User: The target is an acyl-CoA thioesterase from Hyphomicrobiales.

Target sequence: MFRTTLPLRFGDCDPSGIAYYPSYLKLMDGAIEDFFESLGAPRRRMIEETRIGTPTITLELTFLKPGFQGDILHFAIAVRTIGRTSLDLGHTVSTNGDTLWTARHRLVATDLDTHTSRPWPDDLRQKLLPHLET

Starting minibinder sequence: DPYIKLRLSFTFDDDDDNFREFTFKVIFRDDGQITEFDFPFKASKDSDKEELEDQLEDVLDKYAKQFTDDGDGSDMKEFIKAFVELALKLAFR

This is the structural model for those sequences.
């Protein structure tokens, strides 16, 4: 399971200091980018060299409790399923032991030149395997 | 307890590999009431941004009557629009 932390900042919140829910999509995207980078697949290299996009097929977000400006968010990314061209992720975001929101998320590897699905590169698949949860 | 659940679903158009159909579901739970919005879109990497925004406005107008606030639901429209714009970025990531 990949883990990272970041604070909720002023720009992530509405004027009352409560996290603005659309901002969580932006933060989640950054956490996914960090996850792939930890696997040796930084986003710039994926776009410029291997020519692989990772578009979302399905995303379900469940918001359980509000987050507040200054909260330290703990992101956890679990790999649920590794398909030939797809990847199922589970996201959990917590602060101070409380789960704030969760997500179910399906990506597909896409060839950026043809805009069609393609297999995950073998080296990336091998680096994904240790994060697989059953 | 009250919670908010959002569902985003994107599908590939089998007839044209350049098109993606999108379903963006927003679920609000307030005092035992659950309000759901489904936002089906059809888009490609070549789609005009104005075309996508027109599709969004059509869907938002369809659900505007379900919004309840001190006005016409404009705050909810902007909130959902922001979600959809970010979800489209994920769809073409």
């Amino acid at each position: 399971m990949f883990r990272t932390t970041l604070p909720l900042r002023f720009g992530d919140c509405d004027p009352s200091g409560i996290a603005y829910y659309p901002s969580y999509l932006k933060l989640m995207d950054g956490a996914i980018e960090d996850f792939f980078e930890s696997l040796g697949a930084p986003r710039r290299r994926m776009i410029e060299e291997t020519r692989i996009g990772t578009p979302t097929i399905t995303l379900e977000l469940t918001f359980l409790k509000p987050g507040f400006q200054g909260d330290i968010l703990h992101f956890a990314i679990a790999v649920r399923t590794i398909g030939r061209t797809s990847l199922d992720l589970g996201h959990t975001v917590s602060t101070n032991g409380d789960t704030l929101w969760t997500a179910r998320h399906r990506l597909v590897a896409t060839d950026l030149d043809t805009h069609t699905s393609r297999p995950w590169p073998d080296d990336l698949r091998q680096k994904l395997l240790p994060h697989l949860e059953t | 307890d009250p919670y908010i659940k959002l569902r985003l679903s994107f599908t590939f158009d089998d007839d044209d590999d350049n098109f993606r159909e999108f379903t963006f579901k927003v679920i609000f739970r307030d005092d035992g009431q659950i309000t759901e919005f489904d936002f089906p879109f059809k888009a490609s990497k070549d789609s005009d941004k104005e075309e996508l925004e027109d599709q969004l406005e059509d869907v938002l107008d369809k659900y505007a009557k379900q919004f309840t606030d001190d006005g016409d639901g404009s705050d909810m429209k902007e909130f959902i629009k922001a979600f959809v714009e970010l979800a489209l970025k994920l769809a073409f990531r």

Advisor: All structures and binding effects here are computed, so they are plausible estimates rather than measurements.

User: Suppose L8A is introduced into the binder. What happens to its binding?

Advisor: It is predicted to improve, and this design becomes the baseline. Position 8, on the binder's first strand, keeps its backbone hydrogen bond to target L59 but gives up side-chain contact with it. F83, on the binder's second helix, now reaches L59, and binder F79 reaches target L25. The smaller side chain may let that helix settle against the target.

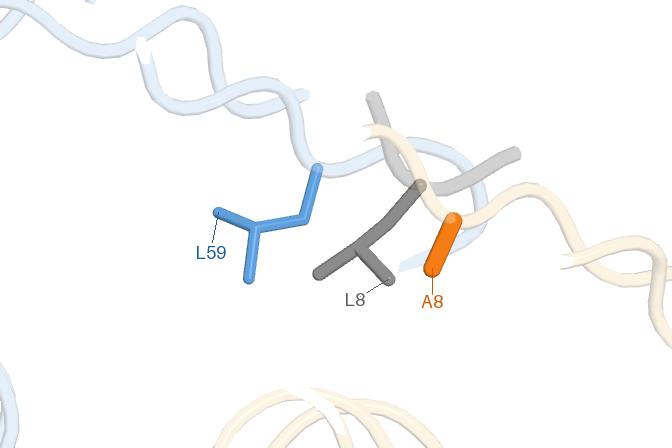
L8A beside target L59, with the old side chain gray, the new one orange and target residues blue. These views use one predicted model apiece and draw its polar contacts as dashes; the description keeps to bonds found in a majority of the models.

User: What's the effect of F79Q on binding?

Advisor: Negative, by prediction. In the baseline, binder F79 lies against a hydrophobic patch formed by target Y21, L25, L61 and F63. Glutamine sits by Y20, Y21 and P22 instead, hydrogen bonding to the backbone of Y21. That bond apparently does not make up for bringing a polar group to a greasy surface.

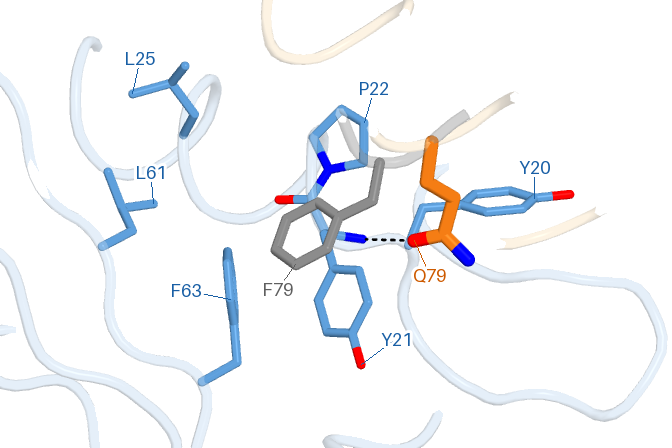
F79Q with target Y20, Y21, P22, L25, L61 and F63.

User: Would L6I make the binder better?

Advisor: Probably not; it looks worse. Either residue at this strand position makes a backbone hydrogen bond to target L61. The differences lie along the helix, where binder F83 leaves target L59 for P22 and L25, and F79 loses L25. Isoleucine branches closer to the backbone, which may disturb how the helix fits beside the strand.

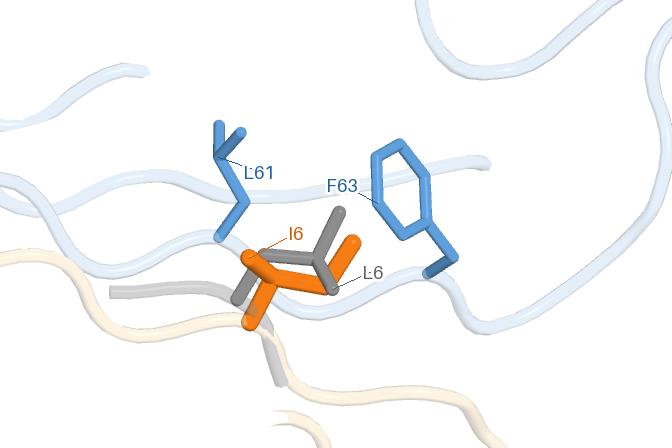
L6I with target L61 and F63.

User: Does the K45R variant still hold onto the target as well as before?

Advisor: Yes, about as well in the predictions, so the baseline stays. The swap preserves the positive charge in a binder loop, and neither side chain touches the target consistently.

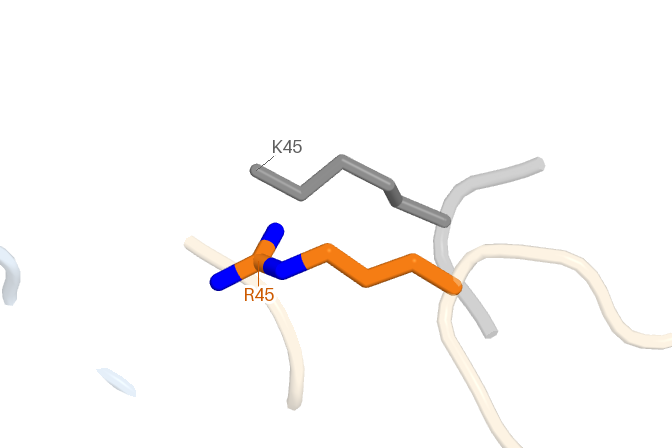
K45R, with no target residue near enough to draw.

User: Could A82L boost the binder's predicted affinity?

Advisor: No, it is predicted to reduce binding. Both alanine and leucine at this helix position touch target P22, so the extra bulk finds no new partner. Crowding is possible, but the contacts do not explain the loss.

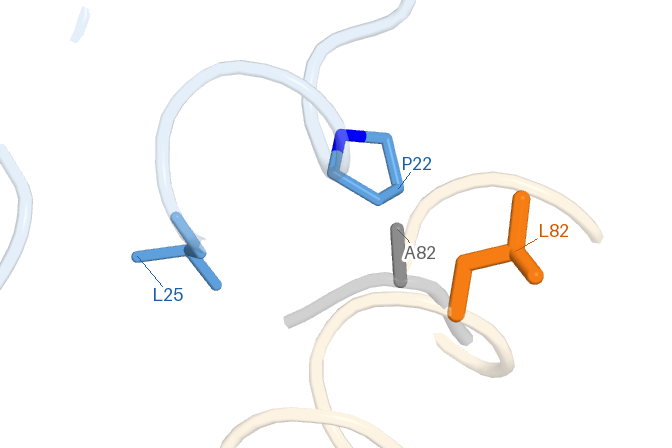
A82L with target P22 and L25.

User: Suppose the binder takes L86M. What happens then?

Advisor: Binding is expected to weaken. On the binder's helix, L86 spans target L25, D29 and L59. Methionine keeps L25 and picks up K26, but lets go of the others. Binder K89 also loses its salt bridge to target D29, and binder L90 loses target L59. Leucine's compact, branched shape seems to seat this stretch better than a flexible chain does.

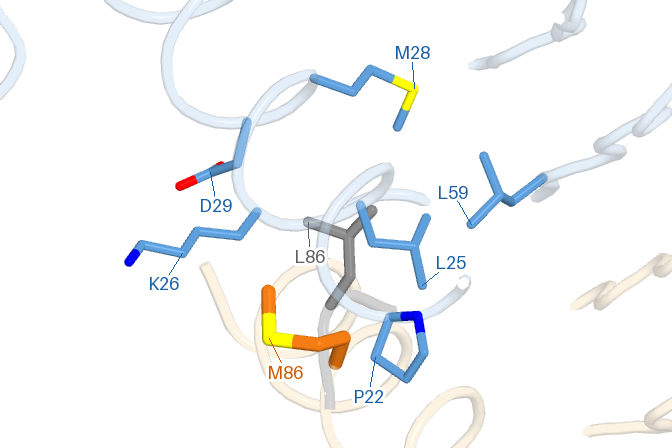
L86M with target P22, L25, K26, M28, D29 and L59.

User: How does F12A affect binding?

Advisor: Positively, by prediction, and the baseline is now L8A/F12A. Binder F12, farther along the first strand, rests on target P55, whereas alanine makes no lasting contact. Meanwhile, the binder's terminal R93 gains a backbone hydrogen bond to target R43. Removing the ring may give the binder's tail room to settle, though that is only an inference.

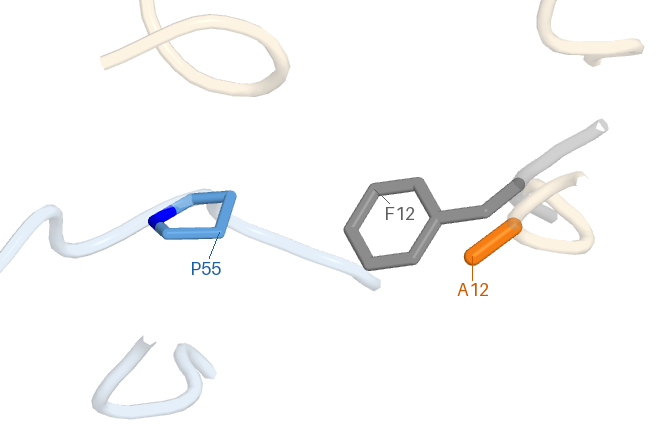
F12A beside target P55.

User: Would A8F make the binder better?

Advisor: Probably not; it looks far worse. Phenylalanine keeps the backbone bond to target L59 and adds side-chain contact with it. However, binder F83 loses L59, and binder F79 loses target L25 and F63. With alanine ahead of both leucine and phenylalanine, the likely lesson is that bulk here takes space the helix uses better.

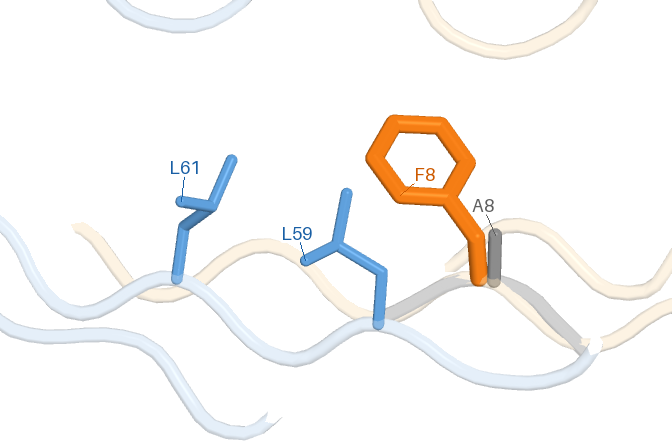
A8F with target L59 and L61.

User: With F79A, does the binder hold on as well as before?

Advisor: Yes, it is predicted to hold about equally, and the baseline keeps F79. Alanine retains only target Y21 from the hydrophobic patch. But binder A82 gains target Y21 and L25, and binder L86 gains target M28, so the helix may adjust to compensate. This suggests that glutamine's problem is its polarity more than the missing ring.

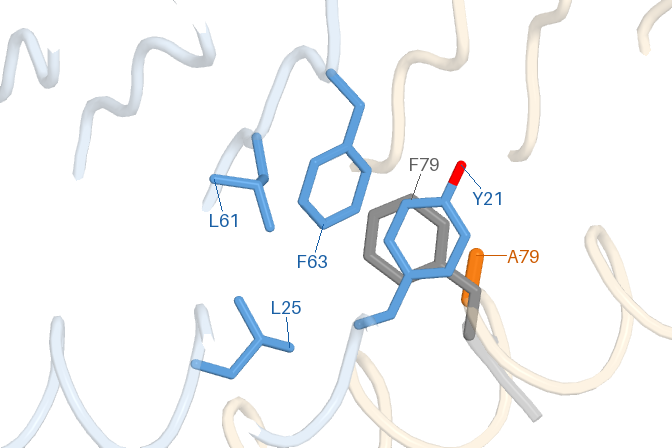
F79A with target Y21, L25, L61 and F63.

User: Could F83L strengthen predicted binding?

Advisor: No, it is expected to reduce binding sharply. Binder F83 extends from the helix to L59 and L61 on the target's strand. Leucine reaches neither, touching L25 on a target helix instead. Being hydrophobic is apparently not enough here; the ring's reach and broad face seem to matter.

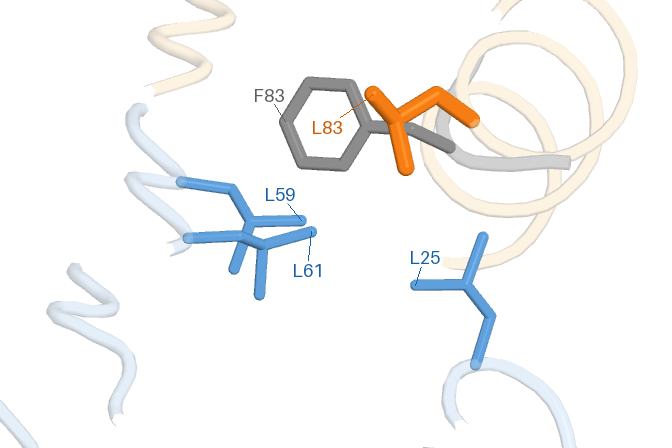
F83L with target L25, L59 and L61.

User: Suppose R7K is introduced. What happens to binding?

Advisor: It is predicted to improve, making R7K/L8A/F12A the baseline. Arginine on the binder's strand forms a salt bridge with target E60, while lysine stays against E60 without that bridge. Elsewhere, binder I4 gains target Y21 and binder L90 gains target T56, though R93 loses its backbone bond to target R43. The added packing may help, but the contacts give no clear cause.

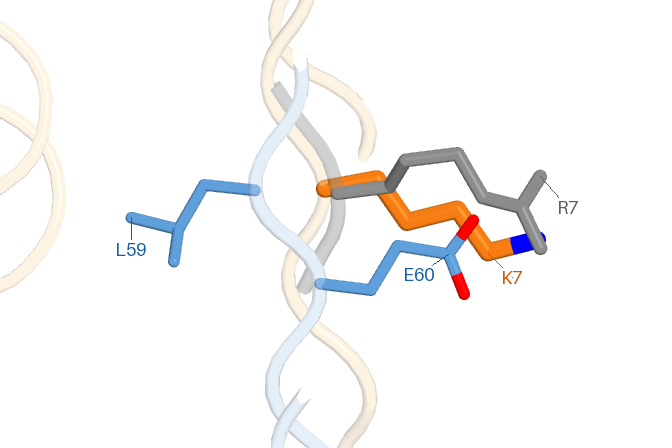
R7K with target L59 and E60.

User: What's the effect of K45R on this baseline?

Advisor: Neutral, by prediction, so it is not kept. This binder loop position still has no stable partner on the target, whichever basic residue it carries.

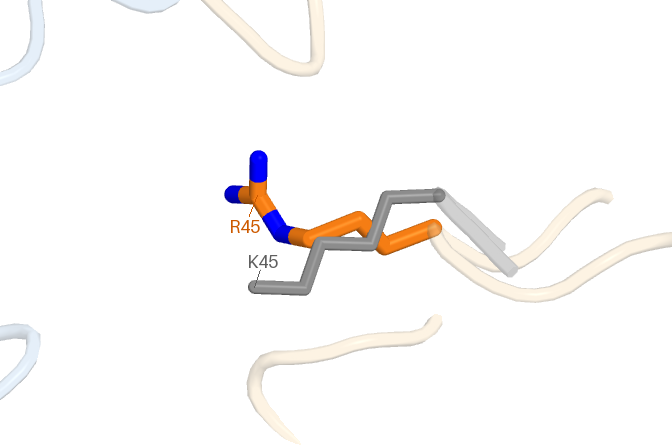
K45R, with no target residue within drawing range.

User: Would A91M be an improvement?

Advisor: Probably not; it looks much worse. Near the end of the binder's helix, both residues only graze target P55 and T56. With methionine, binder F10 loses its backbone hydrogen bond to target I57, binder D75 loses target Y21, and F79 loses target L25. The longer side chain may disrupt the fit of strand and helix while adding nothing itself.

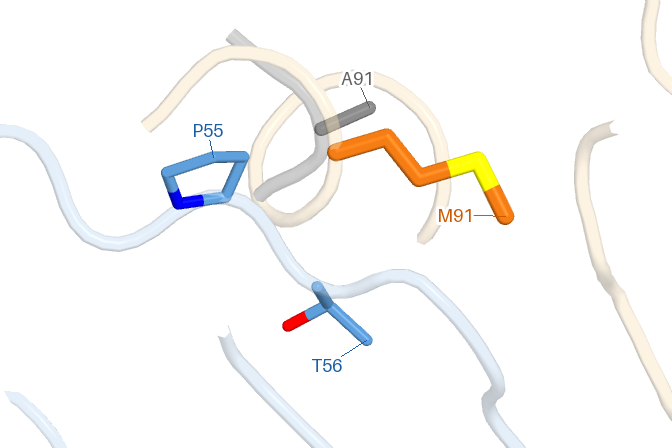
A91M with target P55 and T56.

User: Does the M76L variant hold onto the target as well as before?

Advisor: Yes, predicted binding is about level, and the baseline stands. Neither residue at this helix position keeps contact with the target. Nearby binder F79 loses target L61 at no evident cost, which fits the tolerance for alanine at 79.

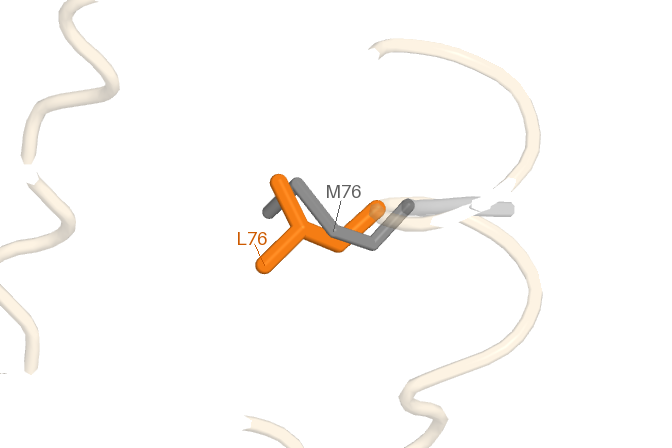
M76L, with no target residue close enough to show.

User: Could F79Q boost predicted affinity on the current baseline?

Advisor: No, modelled binding falls substantially. Glutamine hydrogen bonds to target Y21 and stays against Y21 and F63, but loses L25 and L61. Since alanine gives up even more contact without a penalty, the probable cost is placing an amide against a hydrophobic patch.

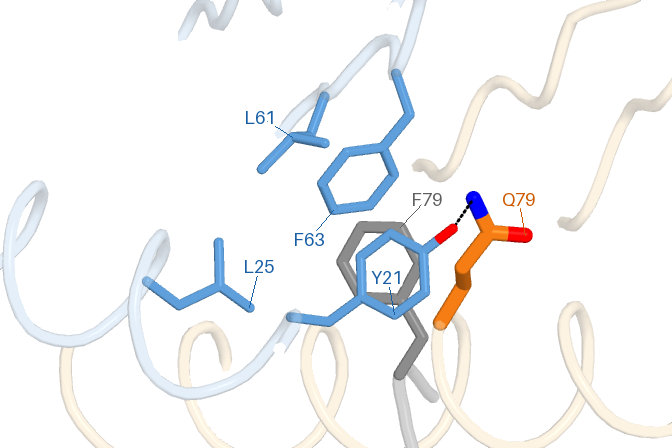
F79Q with target Y21, L25, L61 and F63.

User: Suppose L6I goes into the current baseline. What happens?

Advisor: Binding is expected to weaken a great deal. The backbone bond to target L61 survives, and binder K5 gains a salt bridge to target E60. Yet binder F79 loses target L25 and L61, and binder D75 loses target Y21. As before, the branching at position 6 seems to act indirectly, by unsettling the helix.

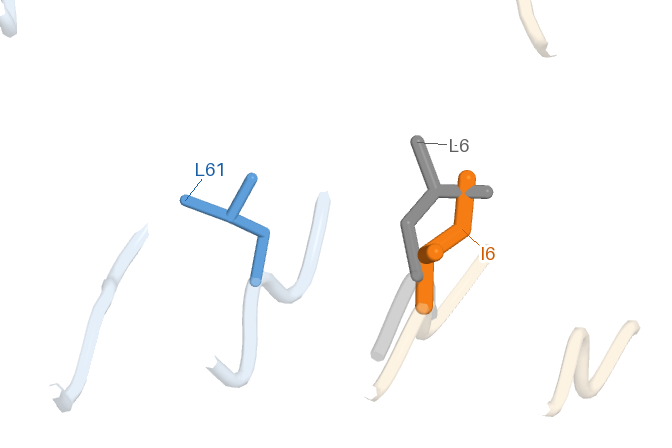
L6I beside target L61.

User: Which design is best overall, and what does this target want?

Advisor: The best is R7K/L8A/F12A, predicted to bind far better than the start, with a confidently modelled interface.

Final sequence: DPYIKLKASFTADDDDDNFREFTFKVIFRDDGQITEFDFPFKASKDSDKEELEDQLEDVLDKYAKQFTDDGDGSDMKEFIKAFVELALKLAFR

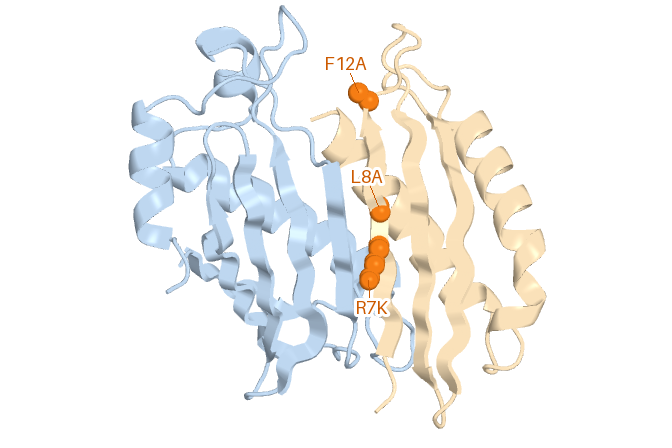
The final complex, with the target pale blue, the binder pale orange and changed side chains as orange spheres.

The predictions favor a strand paired with the target's own, with a helix fitted closely alongside. Binder I4, L6, A8 and F10 make backbone hydrogen bonds to target F63, L61, L59 and I57, respectively. Along this strand, leucine is preferred to isoleucine at 6, lysine to arginine at 7, and alanine to larger residues at 8 and 12.

On the helix, the predictions favor phenylalanine at 83 to cover target L59 and L61, and leucine at 86 to span target L25, D29 and L59. Position 79 accepts phenylalanine or alanine, while 82 and 91 do better as alanine. Binder L90 lies against target I32, T56 and L59, and binder K89 and R93 form salt bridges with target D29, although no swap tests these three. Conservative swaps at 45 and 76 make little difference.

The predictions argue against a polar amide at 79 and against added bulk at 8, 82 or 91. A side chain's own extra contact or hydrogen bond appears to matter less than letting the strand and helix sit on the target together.